Side-chain replacements in an antibody Fv against a Streptacidiphilus STAS domain protein

Target, the STAS domain-containing protein: MDADPALAVVVLEHGSVAEVLLAGELDVEAAPRLRVAVTQILIDPQVRRIDVDVSLVNFCDSSGLTALIRARVQARGFGVPLCLVRVGPRLRRLLRLTGLWDVLDCTGVEDVP

Starting Fv: VH: QVQLVQSGAEVKKPGSSVKVSCKASGGSFSFILISWVRQAPGQGLEWMGWILTTLGYTNYAQKFQGRVIITADESSNTAYMELNSLKSEDTAVYYCAKSREKEGPGGLYKVFSFIDIWGQGTMVTVSS VL: DIVLTQTPLSLPVSLGDQASISCRSSQSLLHSDGNTNLHWYLQKPGQSPKLLIYKVSNRFSGVPDRFSGSGSGTDFTLKISRVEAEDLGVYFCSQNDYKYPYTFGAGTKLELK

Structure prediction before any mutation:
């Protein structure tokens, strides 16, 4: 298909850590795309942790937050921790207001070297 | 299959800047990871940073943070590395290098940690 | 930063000899046995580096089977069972850790006696 998806997903493979870079809009239409990506990562038995880099996410609504929570639950079912990293100021505010900052084990943009 | 062809040698004075180009041909320039690695004469290899093309996401070695700018131009399939405030110790061969990638189902892009393709290198000499 | 120490720095050989090159990391690279991002490159005189072995022991496409890699944790070895003239040059190990920067060993020069 020639339609551009609202969310791009790139996996940087570093052995036991999968670094998942998300770019674009994290909403109801992006949720299946995230689910498929996390599933593909989890079938590799060598992966021991997933870090989801959200620094290029420019929009996130409640459906997007639900998708992240579901991705974490999916990973937990395989015994694999999933964390949000490089969280920007706008998404940080949303995660704090919704009480999800600690739930998703987040770190912010300013905390990255 | 993919080839990385770099711009020619440069002679620069201390305090100036250099911008080295790296043109990719024979393959896709979308969602690839291009590293820049330098080698001073008689020395080993030093990683400077990378860019993930299409998204423009960069990662720089702390040693070069603030002096290096890595960019990519999708319309010309070319990556660039600009190094500012040159010193004599910046004299080196500069390589661009591509990590192995794999396109998966549903537009998922996987990028491996190892480099599979290197450019031919660009000699940059910094002398007064 | 992870420091890779190669020994020897110079390895004089006769054609047909077995050669062994060591790479020791300042930190354990073990994420799991099959998942260590330790790679080997050969740089022939006047050329750019070329990949030989990725993830400790996997020969890259077109690399002859006289090259083999092994190791775990902090200690890694590249072996050449019978050195040929085309094998002469400088061998580098590299590690490509999730926590940047990527680093290289200082190199081992394989040269004729």
């Amino acid at each position: 298909m020639d339609a551009d998806p609202a969310l791009a997903v790139v996996v940087l493979e570093h052995g036991s850590v999968a670094e998942v870079l998300l770019a674009g809009e994290l909403d109801v239409e992006a949720a299946p795309r995230l689910r498929v990506a996390v599933t593909q990562i989890l079938i590799d038995p060598q992966v021991r942790r997933i870090d989801v880099d959200v620094s290029l996410v420019n929009f996130c609504d409640s459906s997007g937050l639900t998708a992240l929570i579901r991705a974490r639950v999916q990973a937990r079912g395989f015994g694999v921790p999933l964390c949000l990293v490089r969280v920007g100021p706008r998404l940080r505010r949303l995660l704090r207001l919704t009480g999800l900052w600690d739930v998703l084990d987040c770190t912010g943009v300013e905390d990255v070297p | 299959q993919v080839q990385l062809v770099q711009s020619g040698a440069e002679v620069k004075k201390p305090g100036s800047s250099v911008k080295v180009s790296c043109k990719a041909s024979g393959g896709s320039f979308s969602f690839i990871l291009i590293s820049w690695v330098r080698q001073a004469p008689g020395q080993g290899l030093e990683w400077m940073g990378w860019i993930l093309t299409t998204l423009g996401y960069t990662n720089y070695a702390q040693k070069f943070q603030g002096r290096v700018i890595i960019t990519a131009d999708e319309s010309s399939n070319t990556a660039y590395m600009e190094l500012n405030s040159l010193k004599s110790e910046d004299t080196a061969v500069y390589y661009c290098a591509k990590s192995r990638e794999k396109e998966g189902p549903g537009g998922l892009y996987k990028v491996f940690s190892f480099i599979d393709i290197w450019g031919q290198g660009t000699m940059v000499t910094v002398s007064s | 930063d992870i420091v890779l120490t190669q020994t020897p720095l110079s390895l004089p050989v006769s054609l047909g000899d077995q050669a062994s090159i060591s790479c020791r990391s300042s930190q354990s690279l073990l994420h799991s046995d099959g998942n260590t991002n330790l790679h080997w490159y050969l740089q022939k005189p006047g050329q750019s580096p070329k990949l030989l072995i990725y993830k400790v022991s996997n020969r890259f496409s077109g690399v002859p089977d006289r090259f083999s890699g092994s190791g775990s944790g902090t200690d890694f070895t590249l072996k050449i069972s019978r050195v040929e003239a085309e094998d002469l040059g400088v061998y580098f190990c590299s590690q490509n850790d999730y926590k940047y920067p990527y680093t290289f060993g200082a190199g081992t020069k394989l040269e004729l006696k």

Binder residues carry HC (heavy chain) or LC (light chain), numbered sequentially along each chain, and residues without a prefix are the target's. In the starting model, HC CDR3 paired backbone to backbone with the target strand from Val9 to Glu13. HC CDR2 reached Leu21, Asp53 and Arg86, while the LC lay around His14. All structures and binding effects here are computed, and only experiments could confirm them.

For HC p.Gly107Glu, the predicted binding verdict was neutral. The CDR3 glutamate formed a salt bridge with Arg33, but the pose shifted and HC Gly106 lost its backbone hydrogen bond to that arginine. One interaction may simply have replaced another, and the glycine stayed.

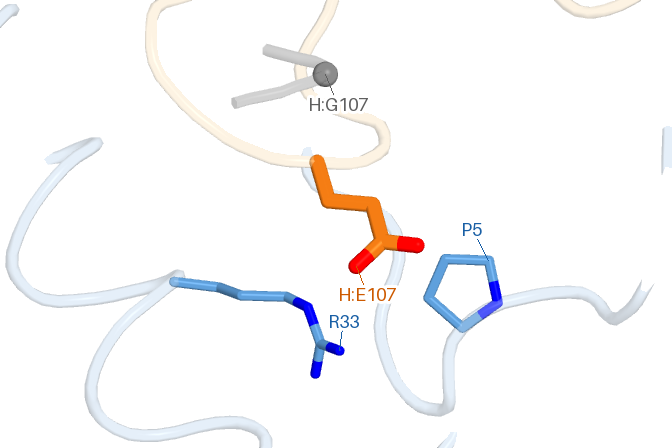
HC p.Gly107Glu near Pro5 and Arg33, with the old residue gray, the new one orange and target residues blue. The close-ups each come from a single predicted structure, whose polar contacts are dashed; a bond that most other predictions lack is treated as absent in the text.

Introducing HC p.Lys110Pro gave far looser predicted binding. The lysine had rested against Glu13, between two residues that hydrogen-bonded to the target backbone. No reliable pose emerged, but proline's constrained backbone plausibly disrupted that pairing. It was discarded.

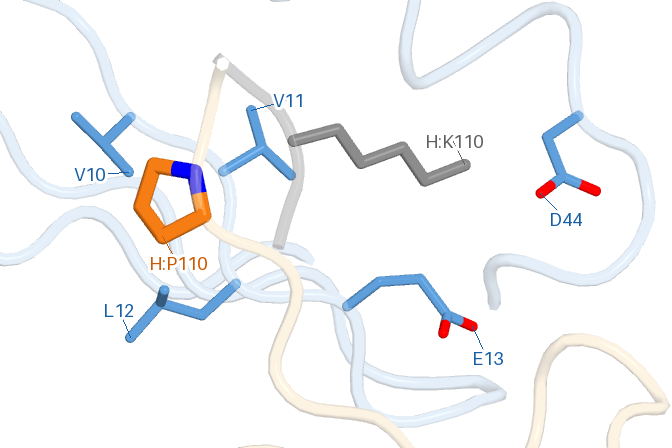
HC p.Lys110Pro overlaid on the earlier pose, beside Val10 through Glu13 and Asp44.

Edited by LC p.Asp97Tyr and LC p.Lys99Gly, the binder was expected to bind about as strongly. The tyrosine gained packing and a backbone hydrogen bond at Gly15, while position 99 contributed little either way. The pose moved and HC contacts with Val10 and Arg86 disappeared, perhaps offsetting the gain. Neither replacement was kept.

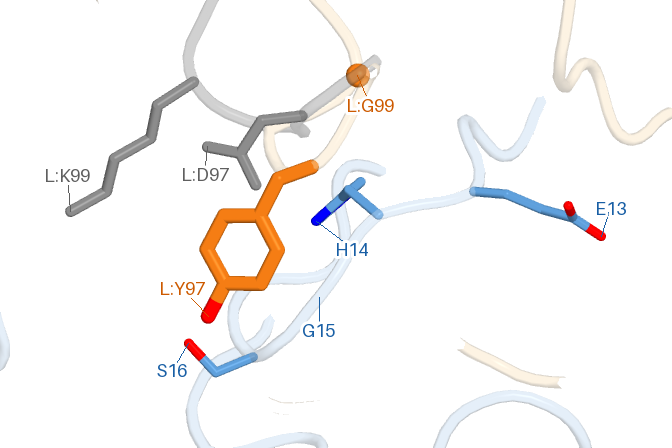
LC p.Asp97Tyr and LC p.Lys99Gly near Glu13 through Ser16, with the old binder overlaid on the new pose.

With HC p.Leu52His and LC p.Tyr100Asn in place, the model underperformed the working design. Histidine still met Val10, while asparagine gave up the tyrosine's faint contacts. HC Tyr57 lost Arg86, and HC Ser113 lost its backbone pairing with Glu13. A polar ring may have suited Val10 less than leucine did, though the two replacements, both dropped, could not be separated.

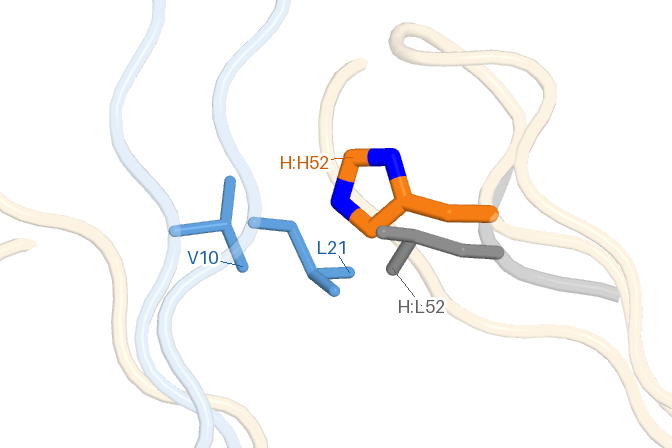
HC p.Leu52His with Val10 and Leu21.

When the binder took on LC p.Tyr100Gln, its predicted engagement was preserved. The tyrosine had only grazed Leu12, His14 and Glu19, and glutamine made no lasting contact. The ring thus seemed dispensable, which cast more suspicion on the histidine in the previous variant. The working design was unchanged.

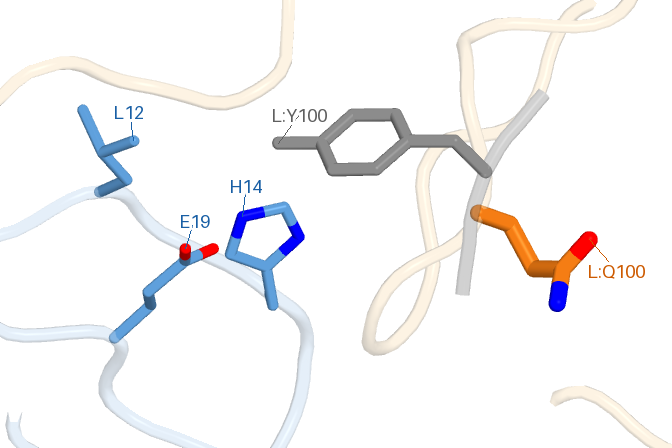
LC p.Tyr100Gln near Leu12, His14 and Glu19.

Looking at HC p.Val111Ile, the computed verdict was favorable, and this became the working design. Both residues paired with the backbone of Val11 and Glu13 and packed against Leu12, so the contacts did not explain the gain. Isoleucine retains valine's strand-friendly branching, and its extra carbon may have filled the space better.

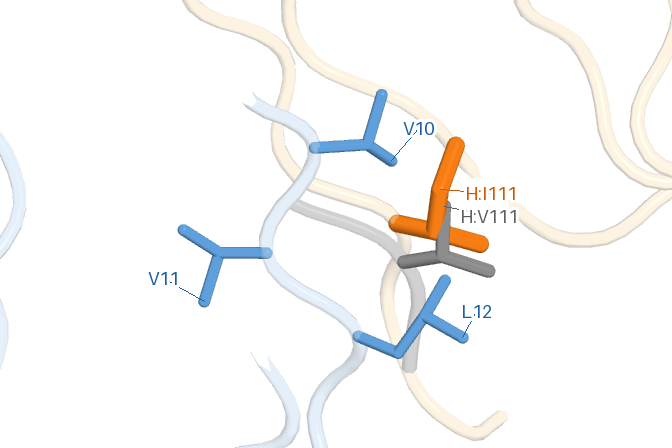
HC p.Val111Ile against Val10, Val11 and Leu12.

Bringing in HC p.Tyr109Ile left predicted binding steady. Isoleucine kept the backbone hydrogen bonds to Val9 and Val11 and the packing on Val10. This position apparently depended more on its backbone and a hydrophobic surface than on an aromatic ring. Tyrosine was retained.

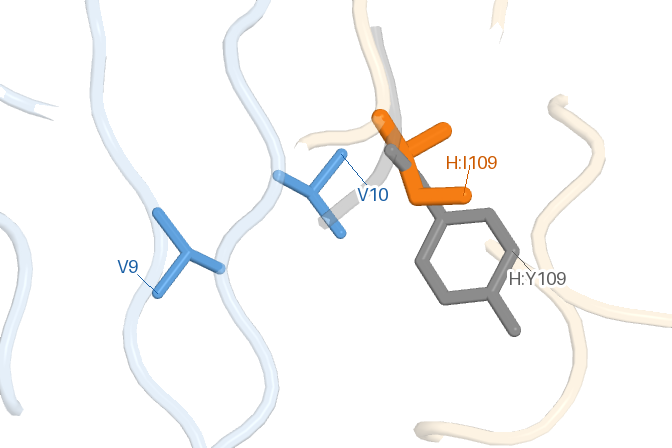
HC p.Tyr109Ile beside Val9 and Val10.

After LC p.Gly34Ser, the binder was predicted to hold the target just as strongly. Serine added a hydrogen bond from CDR1 to Gln46, where glycine had no stable contact. Such bonds can gain little when water competes for both partners, and the variant was set aside.

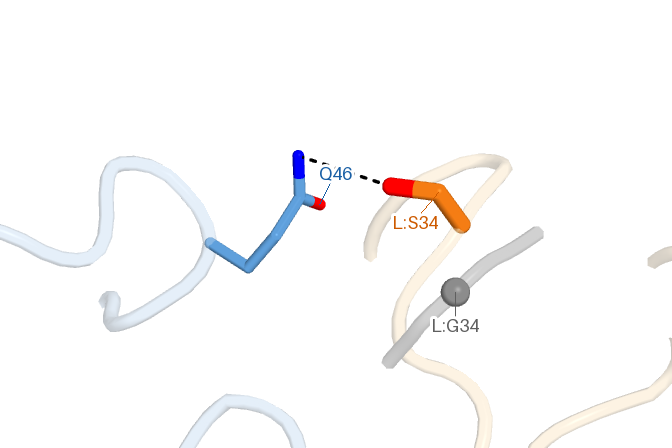
LC p.Gly34Ser with Gln46.

Carrying HC p.Tyr57Arg and LC p.Ser32Leu, the binder fell behind the working design in the prediction. Arginine kept the Leu21 packing and traded the tyrosine's hydrogen bonds for a salt bridge with Asp53, but sat near the positive Arg86. Leucine lost the serine's hydrogen bond to Gln46, and LC Asn35 also left that residue. Either replacement could have been responsible, and neither went forward.

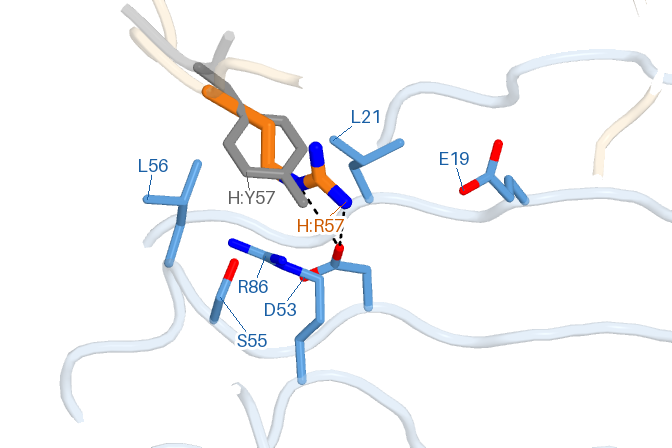
HC p.Tyr57Arg among Leu21, Asp53, Leu56 and Arg86.

With HC p.Lys110Phe, modelled engagement was enhanced, and the replacement joined the working design. Where lysine had leaned on Glu13, phenylalanine packed against Val11 and Gln40. Covering this patch between strand and helix with a nonpolar ring was probably worth more than a positive charge near the glutamate.

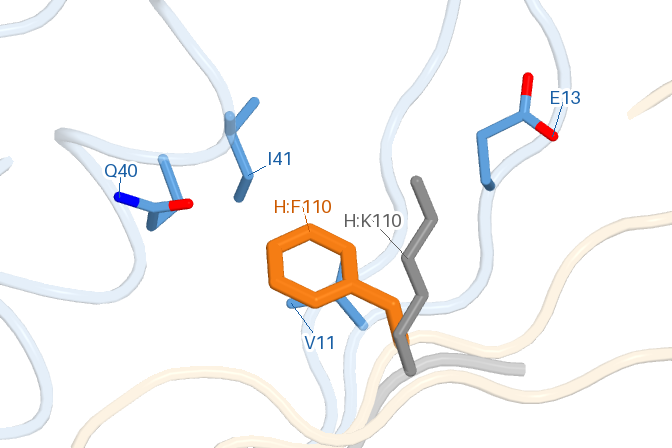
HC p.Lys110Phe with Val11, Glu13, Gln40 and Ile41.

The predicted verdict on HC p.Leu108Ile with LC p.Tyr98Phe was neutral. Isoleucine added Val36 to the leucine's contacts with Val9 and Ala37. Phenylalanine, lacking the hydroxyl, lost a hydrogen bond to Asp51 and packed only on His14. Gain and loss may have cancelled, and the pair was not adopted.

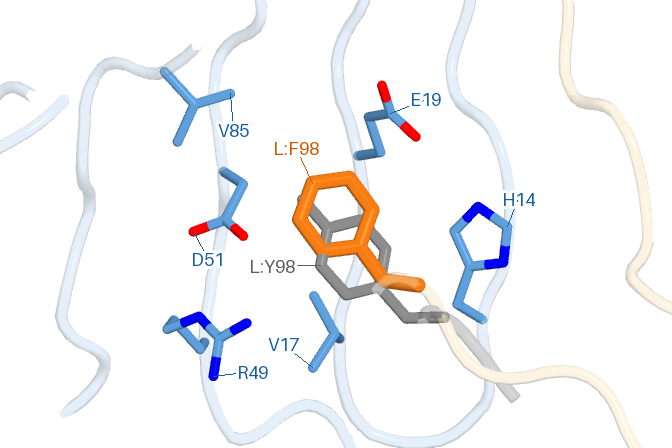
LC p.Tyr98Phe near His14, Val17, Glu19 and Asp51.

Introducing LC p.Asn96Tyr loosened predicted binding. The tyrosine packed on His14, which asparagine had only brushed, but LC Asn37 lost its contact there and LC Tyr98 lost its Glu19 packing and Asp51 hydrogen bond. The larger ring probably crowded its neighbors, so asparagine stayed.

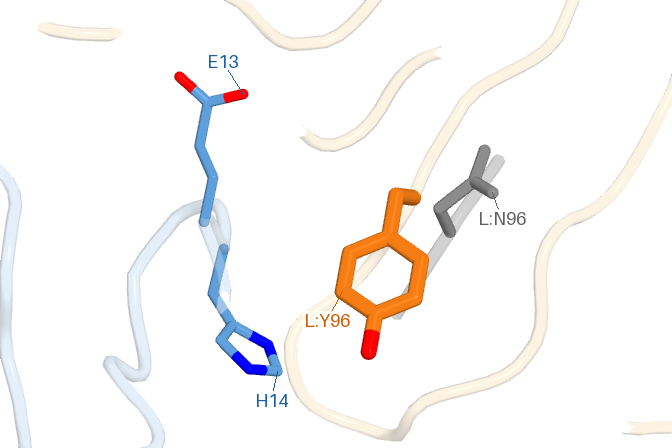
LC p.Asn96Tyr beside Glu13 and His14.

Edited by HC p.Ser28Ile and HC p.Phe31Leu, the binder was expected to bind far less strongly. Position 28 made no stable contact in either form. The CDR1 phenylalanine had covered Met1, Ala8 and Val10, whereas leucine scarcely reached Val10. Losing the ring was the likelier cause, although an effect of the isoleucine on loop shape remained possible. Both were rejected.

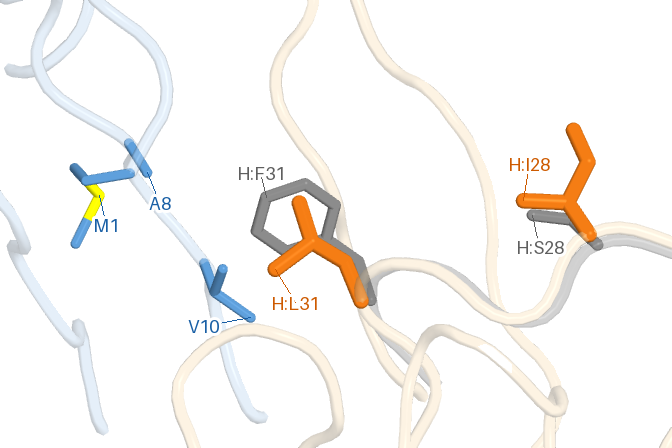
HC p.Phe31Leu and HC p.Ser28Ile with Met1, Ala8 and Val10.

With HC p.Phe31Ile, p.Leu52Asp, p.Tyr109Met and p.Phe110Leu in place, the model fell far below the working design and gave no dependable pose. The original residues had all packed on Val10 or Val11. Removing aromatic rings while putting a charge by this nonpolar surface plausibly undermined it, but no single replacement could be blamed. None was kept.

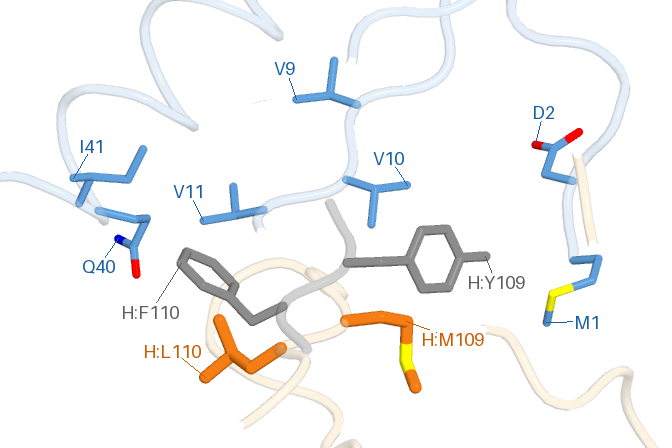
HC p.Phe110Leu and HC p.Tyr109Met overlaid on the earlier pose, near Val9 through Val11 and Gln40.

When the binder took on HC p.Leu108Ile, HC p.Tyr109Phe, LC p.His31Asp and LC p.Tyr100Met, predicted engagement held. Isoleucine again reached Val36, and phenylalanine maintained the strand pairing and Val10 packing while losing Met1. Aspartate only skimmed Gln46 and Arg48, and methionine gave up a hydrogen bond that the tyrosine had by then formed with His14. With the central contacts intact, these seemed minor trades, and the working design stood.

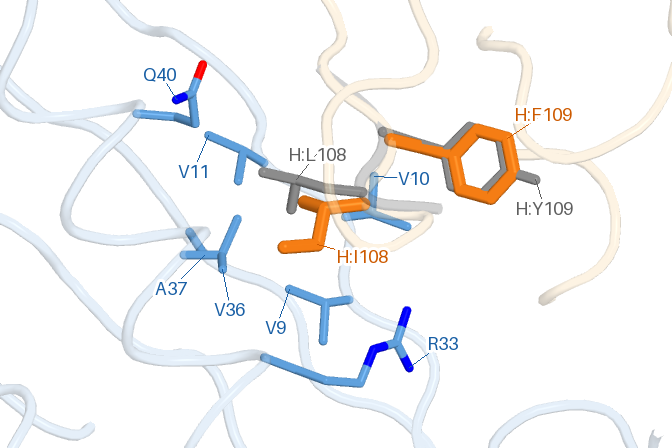
HC p.Leu108Ile and HC p.Tyr109Phe among Val9, Val10, Val36 and Ala37.

For HC p.Phe31Tyr with HC p.Leu108Ile, the computed verdict was favorable, and both were carried forward. Tyrosine kept a ring on Ala8 and Val10, though it lost Met1. Isoleucine extended the packing to Arg33 and Val36, and the HC Gly107 backbone hydrogen-bonded to Arg33. The isoleucine's earlier neutral combinations hinted at a role for tyrosine, but neither was tested alone.

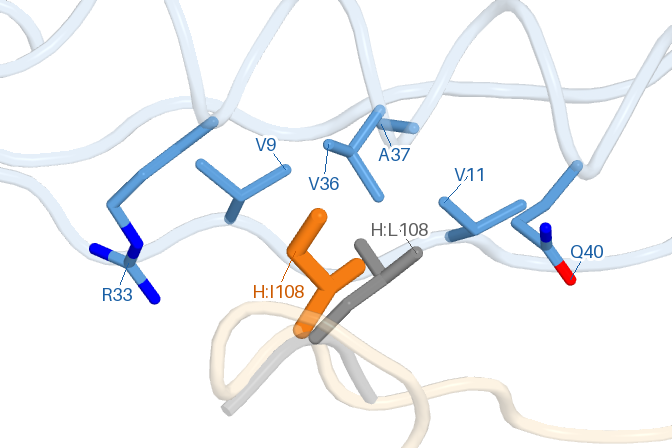
HC p.Leu108Ile with Val9, Arg33, Val36 and Ala37.

Introducing HC p.Tyr57Lys with LC p.Gly34Ser, p.Thr36Asn and p.Lys99Arg tightened predicted binding, and the set entered the working design. Lysine packed on Leu21 and Leu56, formed a salt bridge with Asp53 and hydrogen-bonded to Ser55. The LC replacements made little or no contact, while elsewhere HC Lys102 gained a salt bridge with Glu13. Lysine was a plausible but unproven source of the gain. It too sat near Arg86, so like charge alone seemed a poor explanation for the earlier arginine variant.

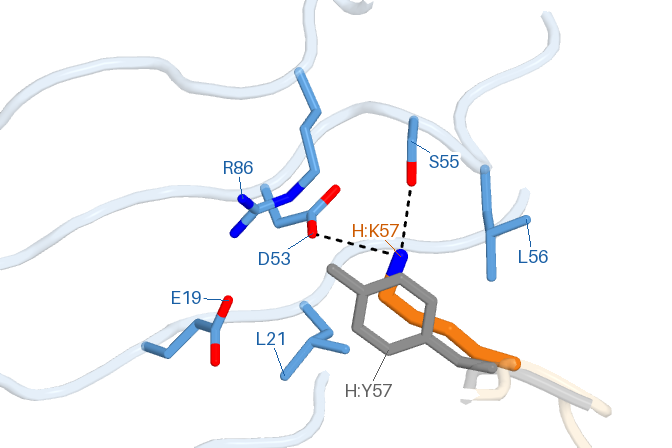
HC p.Tyr57Lys among Leu21, Asp53, Ser55, Leu56 and Arg86.

That variant was the best overall, predicted to bind far better than the start and modelled with a confident interface. It carried HC p.Phe31Tyr, p.Tyr57Lys, p.Leu108Ile, p.Lys110Phe and p.Val111Ile, plus LC p.Gly34Ser, p.Thr36Asn and p.Lys99Arg.

Final Fv: VH: QVQLVQSGAEVKKPGSSVKVSCKASGGSFSYILISWVRQAPGQGLEWMGWILTTLGKTNYAQKFQGRVIITADESSNTAYMELNSLKSEDTAVYYCAKSREKEGPGGIYFIFSFIDIWGQGTMVTVSS VL: DIVLTQTPLSLPVSLGDQASISCRSSQSLLHSDSNNNLHWYLQKPGQSPKLLIYKVSNRFSGVPDRFSGSGSGTDFTLKISRVEAEDLGVYFCSQNDYRYPYTFGAGTKLELK

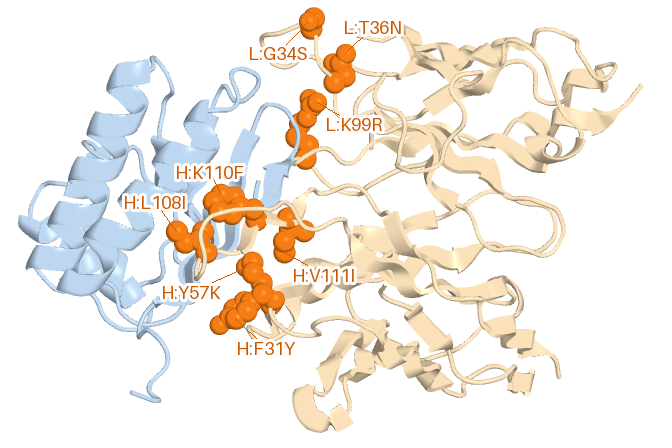
The final complex, with the target pale blue, the binder pale orange and side chains differing from the start as orange spheres.

The predictions favored, above all, an HC CDR3 paired with the Val9 to Glu13 strand and lined with hydrophobic side chains. The individually supported choices were phenylalanine at HC 110, against Val11 and Gln40, and isoleucine at HC 111, against Leu12. HC 109 accepted tyrosine, isoleucine or phenylalanine, and HC 108 leucine or isoleucine. Evidence from combined replacements favored an aromatic ring at HC 31 and leucine at HC 52 around Val10, and lysine at HC 57 facing Asp53.

The predictions argued against proline at HC 110 and a bulky ring at LC 96 and, less certainly, against aliphatic residues at HC 31 or polar ones at HC 52. An added salt bridge to Arg33 or hydrogen bond to Gln46 brought no predicted benefit alone, whereas nonpolar replacements along the paired strand at HC 110 and 111 did.